Student: The target is the recombinase zinc beta ribbon domain-containing protein from Streptomycetaceae: MNGSVAPGQGRPGRGWQKVAELGVMVGEGGARSCATCGAGVRAYQYRFHPMGSRQFERCIGFAWCPDCRVYVSALVHVPREQVLVDALADLPAGERERLERSETRLVAYLDRTSRRAGGAGR

The starting binder is a nanobody, numbered sequentially along its chain: QVQLQESGGGLVQAGESLRLSCAASGGTSSIDNMGWFRQAPGKEREFVASISLAFGLTYAMDFVKGRFTISRDNSKNTLYLQMNSLKPEDTAVYYCAAMLRRSSLSLRDPYDYWGQGTQVTVSS

Co-folded model of the target and the binder:
């Protein structure tokens, strides 16, 4: 996909801010945009319970606006049948651990990699 | 702690619509996700649809997609399920459920709190 962008190459000095709620407008076909600025809202979900657990469908979700640089995290329900992509699968264990310990670093990484994967839908 | 009360069930004919409501009260500020489940006689309870309260993202199972719409009232802790084009196979008790960010995890379910249920009966 499109080339990688090192952390911090976007707007210098801008960080990610966690918010309690992210306003989302839903268009035809289910497309989701930021209620504040119109940018495409991006999301990532991951499982943290073992596959055999009755809690397996209780997951962590992130949603963020790349232009406003805000994000929210919350529990979400992901049906057992839905396969989730591990966005951190190719990272060295140490880097994975660094991202998992910091929501803002994780969101920054996810936003960078989703831009490479999805370019046109930013 | 969290209390959930469903309403809006009833007896309707195939093709008609119903809107279910779920009023949430108590420690509602810690609720991350709410959902609707249903249980037909002799069957396991099954997931129908859910909504993330923090960002309004919804999921609905394929068997109701296009017919059922989950939503919430932003000014109230009330969850809705609009059910259109009802079929006899939609007959079930419908339950509202909530996931709390910081509650202890239940070994039974992804959701921590459940309402008492409201009966929906669709006659042909």
């Amino acid at each position: 996909m499109n080339g990688s962008v090192a952390p911090g190459q976007g707007r210098p000095g801008r960080g990610w801010q966690k918010v309690a709620e992210l306003g989302v407008m839903v268009g035809e076909g289910g497309a989701r945009s930021c209620a504040t600025c119109g940018a495409g809202v991006r999301a990532y979900q991951y499982r943290f319970h073992p596959m055999g657990s009755r809690q397996f469908e209780r997951c962590i979700g992130f949603a963020w606006c790349p232009d406003c640089r805000v994000y929210v995290s919350a529990l979400v329900h992901v049906p057992r049948e839905q396969v989730l992509v591990d966005a951190l699968a190719d990272l060295p264990a140490g880097e994975r651990e660094r991202l998992e310990r910091s929501e803002t670093r994780l969101v920054a990484y996810l936003d960078r990699t989703s831009r490479r994967a999805g370019g046109a839908g930013r | 702690q969290v209390q959930l009360q469903e309403s809006g069930g009833g007896l309707v004919q195939a093709g008609e619509s119903l809107r279910l409501s779920c009023a949430a009260s108590g420690g509602t500020s810690s609720i991350d996700n709410m959902g609707w489940f249903r249980q037909a006689p002799g069957k396991e309870r099954e997931f129908v649809a859910s909504i993330s309260l923090a960002f309004g993202l919804t999921y609905a199972m394929d068997f109701v997609k296009g017919r059922f719409t989950i939503s919430r009232d932003n000014s109230k802790n009330t969850l809705y399920l609009q059910m259109n084009s009802l079929k006899p196979e939609d007959t079930a008790v419908y339950y509202c459920a909530a996931m709390l960010r910081r509650s202890s995890l239940s070994l039974r379910d992804p959701y921590d709190y459940w309402g008492q249920g409201t009966q929906v009966t669709v006659s042909s």

All structures and binding effects here are computed predictions, not measurements.

Would the nanobody bind better or worse after N33M+L53N?

Tutor: Far worse, by prediction. Binder Asn33 in CDR1 originally rests against target Val76, while Leu53 in CDR2 only grazes target Glu21. The candidate cannot be placed reliably on the target, so there are no new contacts to show which mutation does the harm. The starting design remains the running best.

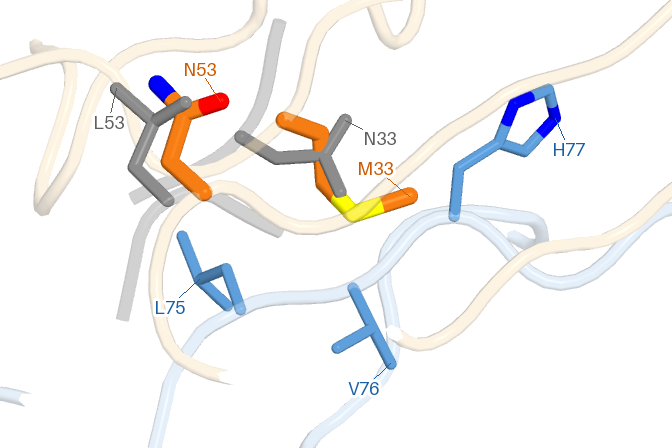
N33M+L53N, with old side chains in gray, new ones in orange, and target Leu75, Val76 and His77 in blue. Only one of the repeated predictions is pictured each time, with dashes for its possible hydrogen bonds; the description keeps to bonds found in a majority of the models.

Student: Which better describes L57M+R102S+L107S: a stronger binder than the running best, or a weaker one?

Tutor: A stronger one, as modelled. In CDR2, Leu57 hardly reaches target Arg32, whereas the longer, flexible methionine settles against target Gln45. In CDR3, Ser107 turns a faint contact with target Gln55 into a backbone hydrogen bond, and position 102 has no lasting contact before or after. Either new contact might help, but their effects cannot be separated. All three mutations carry forward.

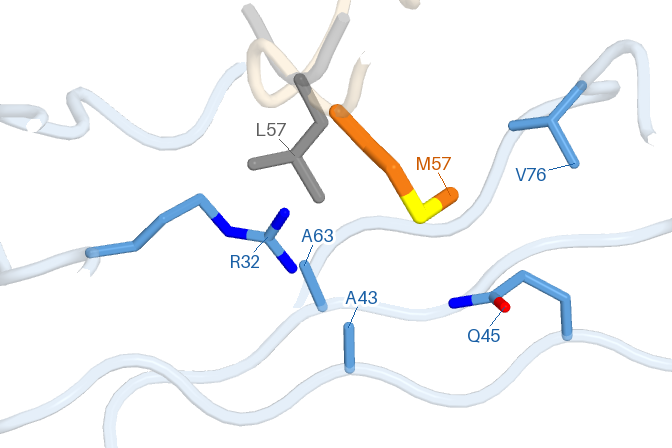
L57M with target Arg32, Ala43 and Gln45.

Student: How does M57S+R101L+R108D alter the interaction with the target?

Tutor: The predicted interaction is greatly diminished, so the candidate is dropped. The short Ser57 gives up the packing on target Gln45, while CDR3 positions 101 and 108 stay on the fringe of the interface. Despite new packing elsewhere, binder Ala54 loses its backbone hydrogen bond with target Leu22, and framework Arg72 its salt bridge with target Glu21. These losses may explain the drop, though replacing two arginines also changes the binder's charge considerably.

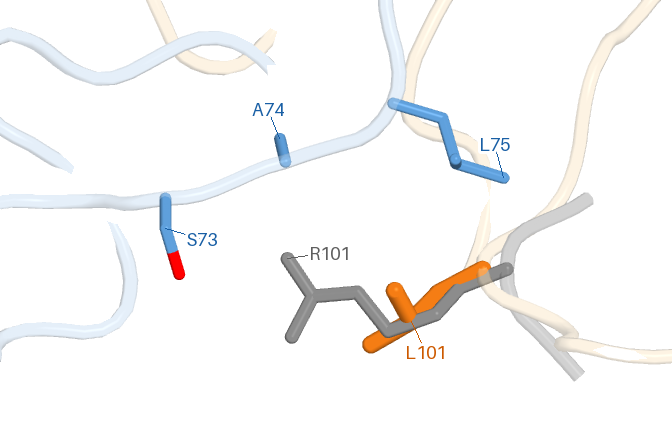
R101L with target Ser73, Ala74 and Leu75.

Student: Is binding worse or better with M99W+S103L?

Tutor: Worse, the prediction says, and neither mutation is kept. Met99 in CDR3 lies against target Arg58, Leu75, Val76 and His77. Tryptophan reaches the same residues, but binder Asp32 loses its packing on target Ala74 and Leu75, perhaps because the bulky ring disturbs the fit nearby. Position 103 merely brushes target Arg58 either way.

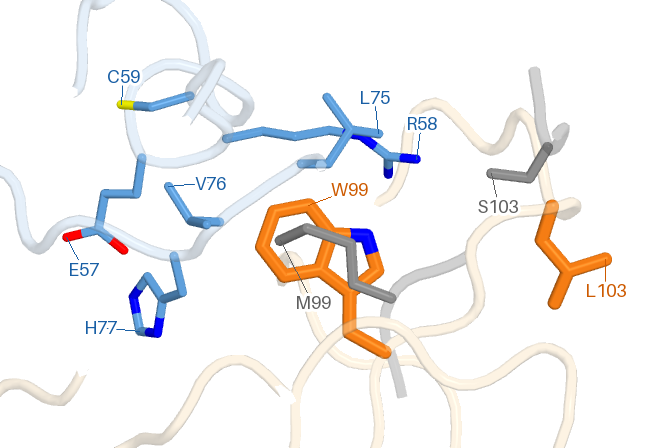
M99W+S103L with target Arg58, Leu75, Val76 and His77.

Student: Predict the effect of Y59N+M99F on complex formation.

Tutor: It is predicted to be disfavoured, so the running best stands. Tyr59 in CDR2 hydrogen-bonds to target Gln45 and lies against His77, Val78, Pro79 and Gln82. Asparagine offers hydrogen bonds to target Gln45, Gln82 and the His77 backbone, but loses the ring's packing. Phe99 keeps methionine's partners, yet binder Asp32 again parts from target Ala74. A ring lost at 59 and a ring added at 99 could both contribute.

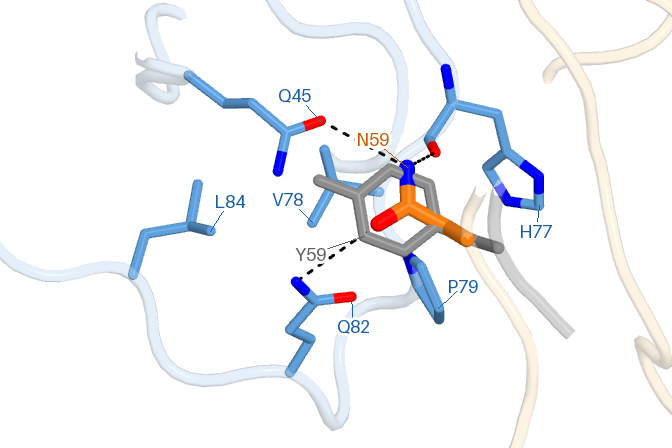
Y59N with target Gln45, His77, Val78, Pro79 and Gln82.

Student: Would the nanobody bind better or worse after S52A+L100V?

Tutor: Better, by prediction, and this becomes the running best. The contacts do not explain why. Position 52 in CDR2 only skims target Val76 as serine or alanine, and position 100 in CDR3 keeps its backbone hydrogen bond to target Arg58.

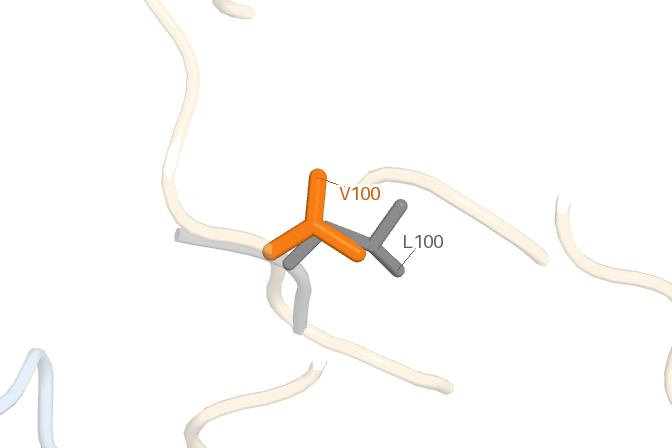
L100V, with no target residue close enough to be drawn.

Student: Is S50P+Y59E a stronger binder than the running best, or a weaker one?

Tutor: A much weaker one, as computed, and it is set aside. Glu59 holds none of tyrosine's contacts, and Pro50 in CDR2 loses serine's light touch on target His77. A charged carboxylate is probably a poor substitute for a ring beside target Val78 and Pro79, and proline may also distort the binder's backbone.

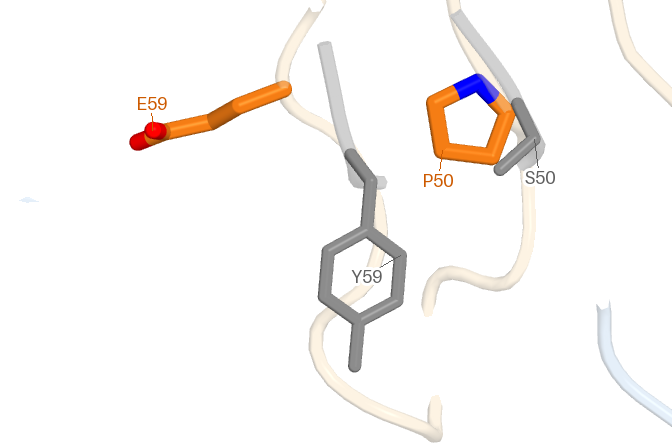
S50P+Y59E, with the old binder laid onto the new pose and no target residue near enough to draw.

Student: State how M99E+P110Y alters the interaction.

Tutor: It is expected to be sharply diminished, so neither mutation stays. Glu99 forms a salt bridge with target Arg58 but gives up methionine's packing. In CDR3, Tyr110 touches more of the target than proline does, yet loses the backbone hydrogen bond to that arginine. Binder Asp32 also lets go of target Ala74 and Leu75. The new charge pair apparently cannot make up for these losses.

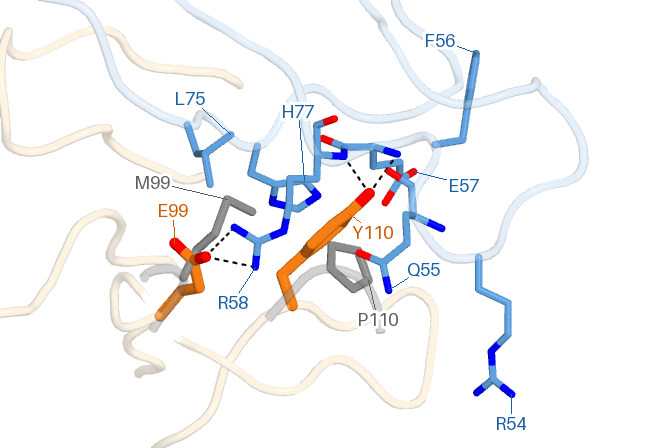
M99E+P110Y with target Gln55, Glu57, Arg58, Leu75 and His77.

Student: Is binding worse or better with N33E+M99A?

Tutor: Far worse in the prediction, leaving the running best unchanged. No dependable binding arrangement emerges, so any reason is an inference. Binder Asn33 and Met99 both cover target Val76, and this candidate would bring a charge to that nonpolar side chain while removing most of the methionine.

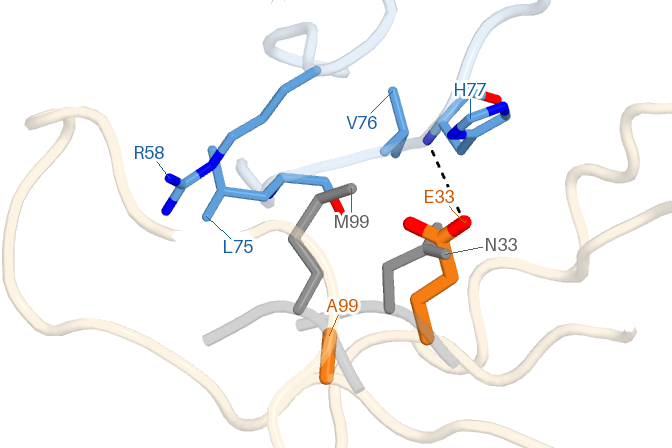
N33E+M99A with target Arg58, Leu75, Val76 and His77.

Student: What should D32L+A52S do to complex formation?

Tutor: It is predicted to be strongly disfavoured, and the candidate is discarded. Asp32 in CDR1 sits against target Ala74 and Leu75 and hydrogen-bonds to the Leu75 backbone. Leucine still touches that residue, but its side chain cannot make the bond. The binder shifts, losing contacts that include Met57 with target Gln45. The missing hydrogen bond is a plausible cause, although A52S also undoes part of an earlier successful pair.

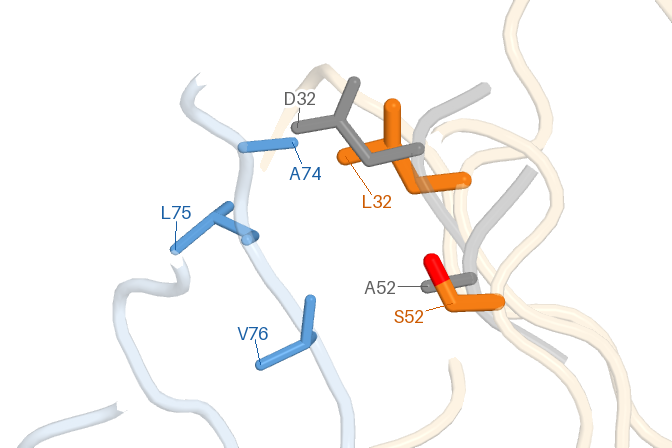
D32L+A52S with target Ala74, Leu75 and Val76.

Student: Would the nanobody bind better or worse after R108E+P110S?

Tutor: Neither; predicted binding is similar, so the running best stays. Glu108 turns a marginal contact into a salt bridge with target Arg54. Ser110 preserves proline's packing on target Glu57 and Arg58 and its backbone bond to Arg58, and adds a hydrogen bond to the target's Arg54 backbone. The added polar contacts may only repay the cost of displacing water.

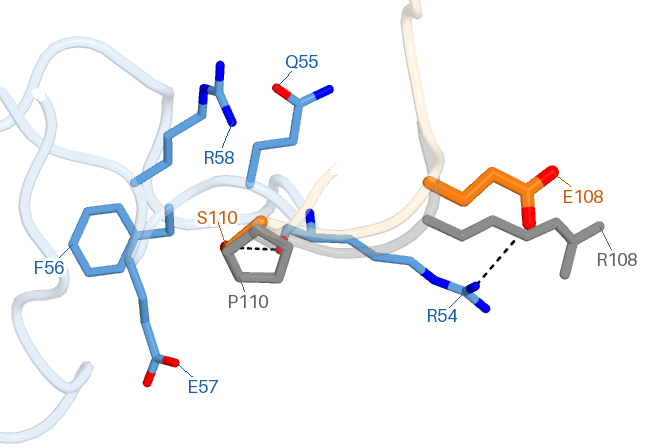
R108E+P110S with target Arg54, Gln55, Glu57 and Arg58.

Student: Which describes S107H+R108V+D109S: stronger than the running best, or weaker?

Tutor: Neither; it is modelled to bind equivalently and is not adopted. Positions 107 and 108 only skirt the target loop around Arg54, in both the running best and the candidate. Ser109 keeps aspartate's hydrogen bond to target Gln55. That bond uses the binder's backbone, which probably explains why the side chain can change.

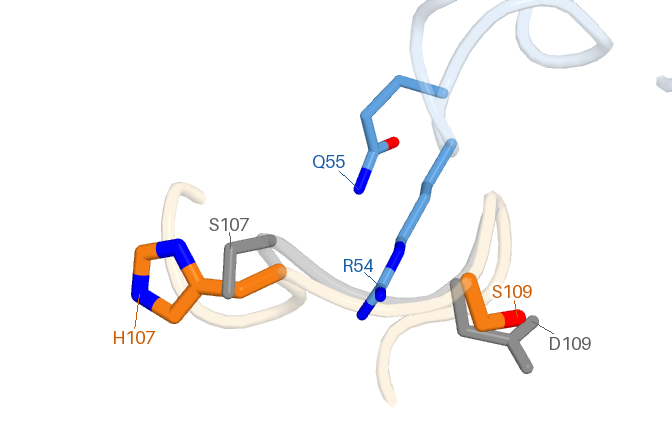
S107H+D109S with target Arg54 and Gln55.

Student: How does A54P+Y111E alter the interaction?

Tutor: Its predicted strength is essentially unaltered, and the running best holds. Pro54 in CDR2 retains the backbone bond with target Leu22 and adds packing on target Ala74. Glu111 in CDR3 still hydrogen-bonds to target His77 but lacks tyrosine's packing there. Elsewhere, binder Phe37 gains contact with that histidine, while binder Asn33 and Phe55 leave target Val76 and the Arg72 salt bridge disappears. Gains and losses may roughly cancel.

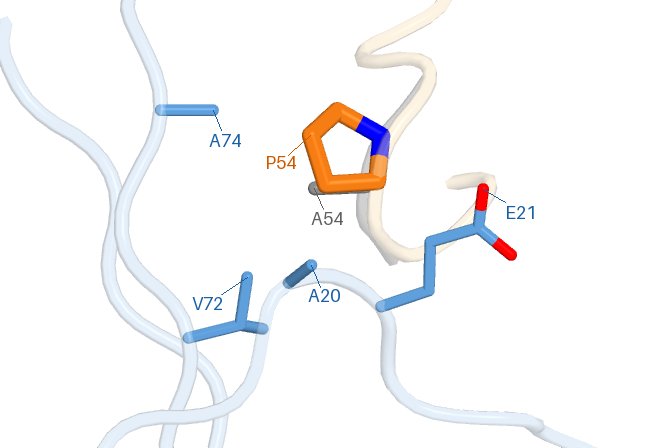
A54P with target Ala20, Glu21, Val72 and Ala74.

Student: Is binding worse or better with D32F+Y59N+D112S?

Tutor: Much worse, as computed, so none carries forward. Phe32 leans on target Arg58, Leu75 and Val76 but lacks aspartate's bond to the Leu75 backbone. Asn59 reaches only target His77 and Pro79, and Ser112 in CDR3 forfeits the salt bridge from Asp112 to target Arg58. Any of these losses could matter.

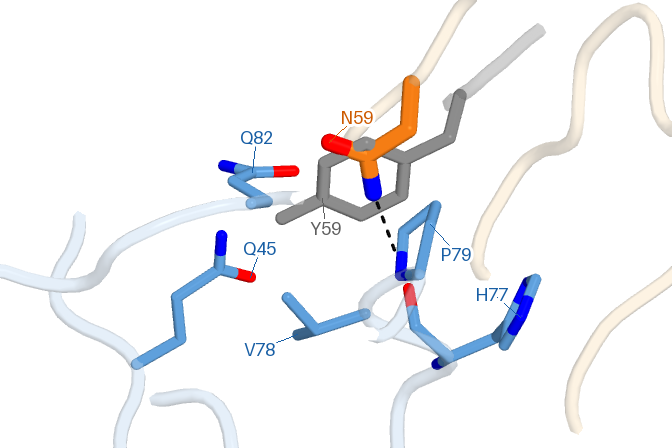
Y59N with target Gln45, His77, Val78, Pro79 and Gln82.

Student: Predict the effect of L105K+R108Y on complex formation.

Tutor: It is predicted to be about unaffected, so the running best is retained. Position 105 in CDR3 has no persistent partner as leucine or lysine. Tyr108 replaces a glancing contact with packing and a backbone hydrogen bond to target Arg54. Again, extra contact with this loop residue brings no evident gain.

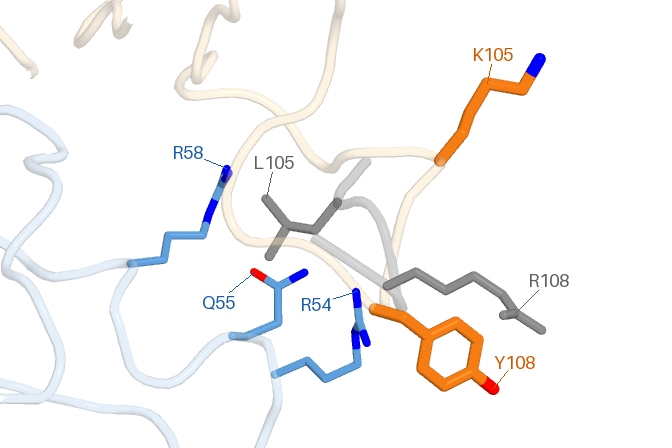
L105K+R108Y with target Arg54, Gln55 and Arg58.

Student: Would the nanobody bind better or worse after S50A+Y59F+P110F?

Tutor: Far worse, by prediction, and the candidate is rejected. The binder sits differently: Phe59 meets target Val24, Val26 and Arg32 instead of tyrosine's partners, while Ala50 and Phe110 have no stable contact. Phenylalanine lacks the hydroxyl that could bond to target Gln45, and a large ring at 110 may fit poorly beside target Arg58, but no single mutation can be blamed.

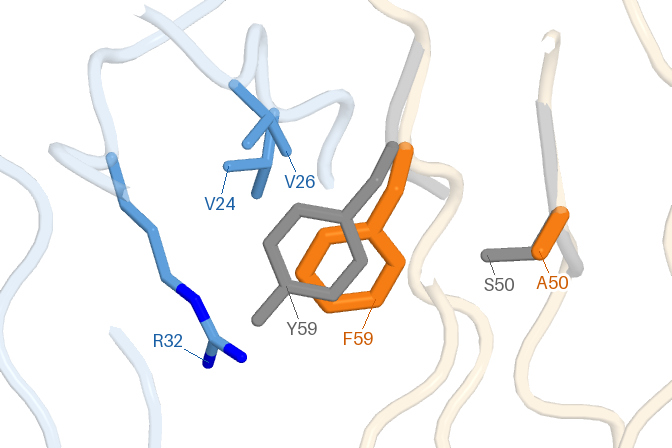
S50A+Y59F, with the old binder laid onto the new pose, beside target Val24, Val26 and Arg32.

Student: Which design is best overall?

Tutor: The one carrying S52A+L57M+L100V+R102S+L107S. It is predicted to bind far better than the start, with a confidently modelled interface: QVQLQESGGGLVQAGESLRLSCAASGGTSSIDNMGWFRQAPGKEREFVASIALAFGMTYAMDFVKGRFTISRDNSKNTLYLQMNSLKPEDTAVYYCAAMVRSSSLSSRDPYDYWGQGTQVTVSS

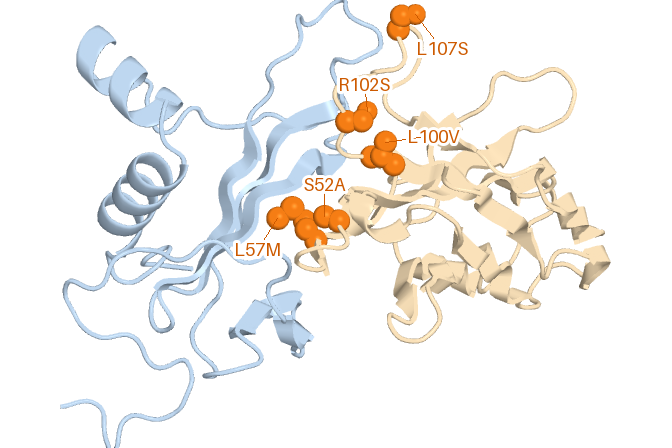
The whole final complex, with the target in pale blue, the binder in pale orange and side chains that differ from the start as orange spheres.

Student: What does this target want from a binder?

Tutor: The predictions favor close coverage of the target strand from Ala74 to His77 and of nearby Arg58. On the binder, that suggests a small hydrogen-bond acceptor such as Asp32, a compact neutral Asn33, an aromatic Phe55 and a flexible, nonpolar Met99. Binder Tyr59 supplies a ring for target His77 to Pro79 and a hydrogen bond to target Gln45, where binder Met57 also packs. Target Arg58 is held by binder Asp112's negative charge and the backbones of Val100 and Pro110.

Binder positions 105 and 107 to 109 appear fairly tolerant, and serine is accommodated at 110. The predictions argue against large nonpolar residues at 32, replacing Asn33 or Tyr59, putting rings, glutamate or alanine at 99, and aromatic rings at 110. Because every candidate combines mutations, these preferences remain inferences.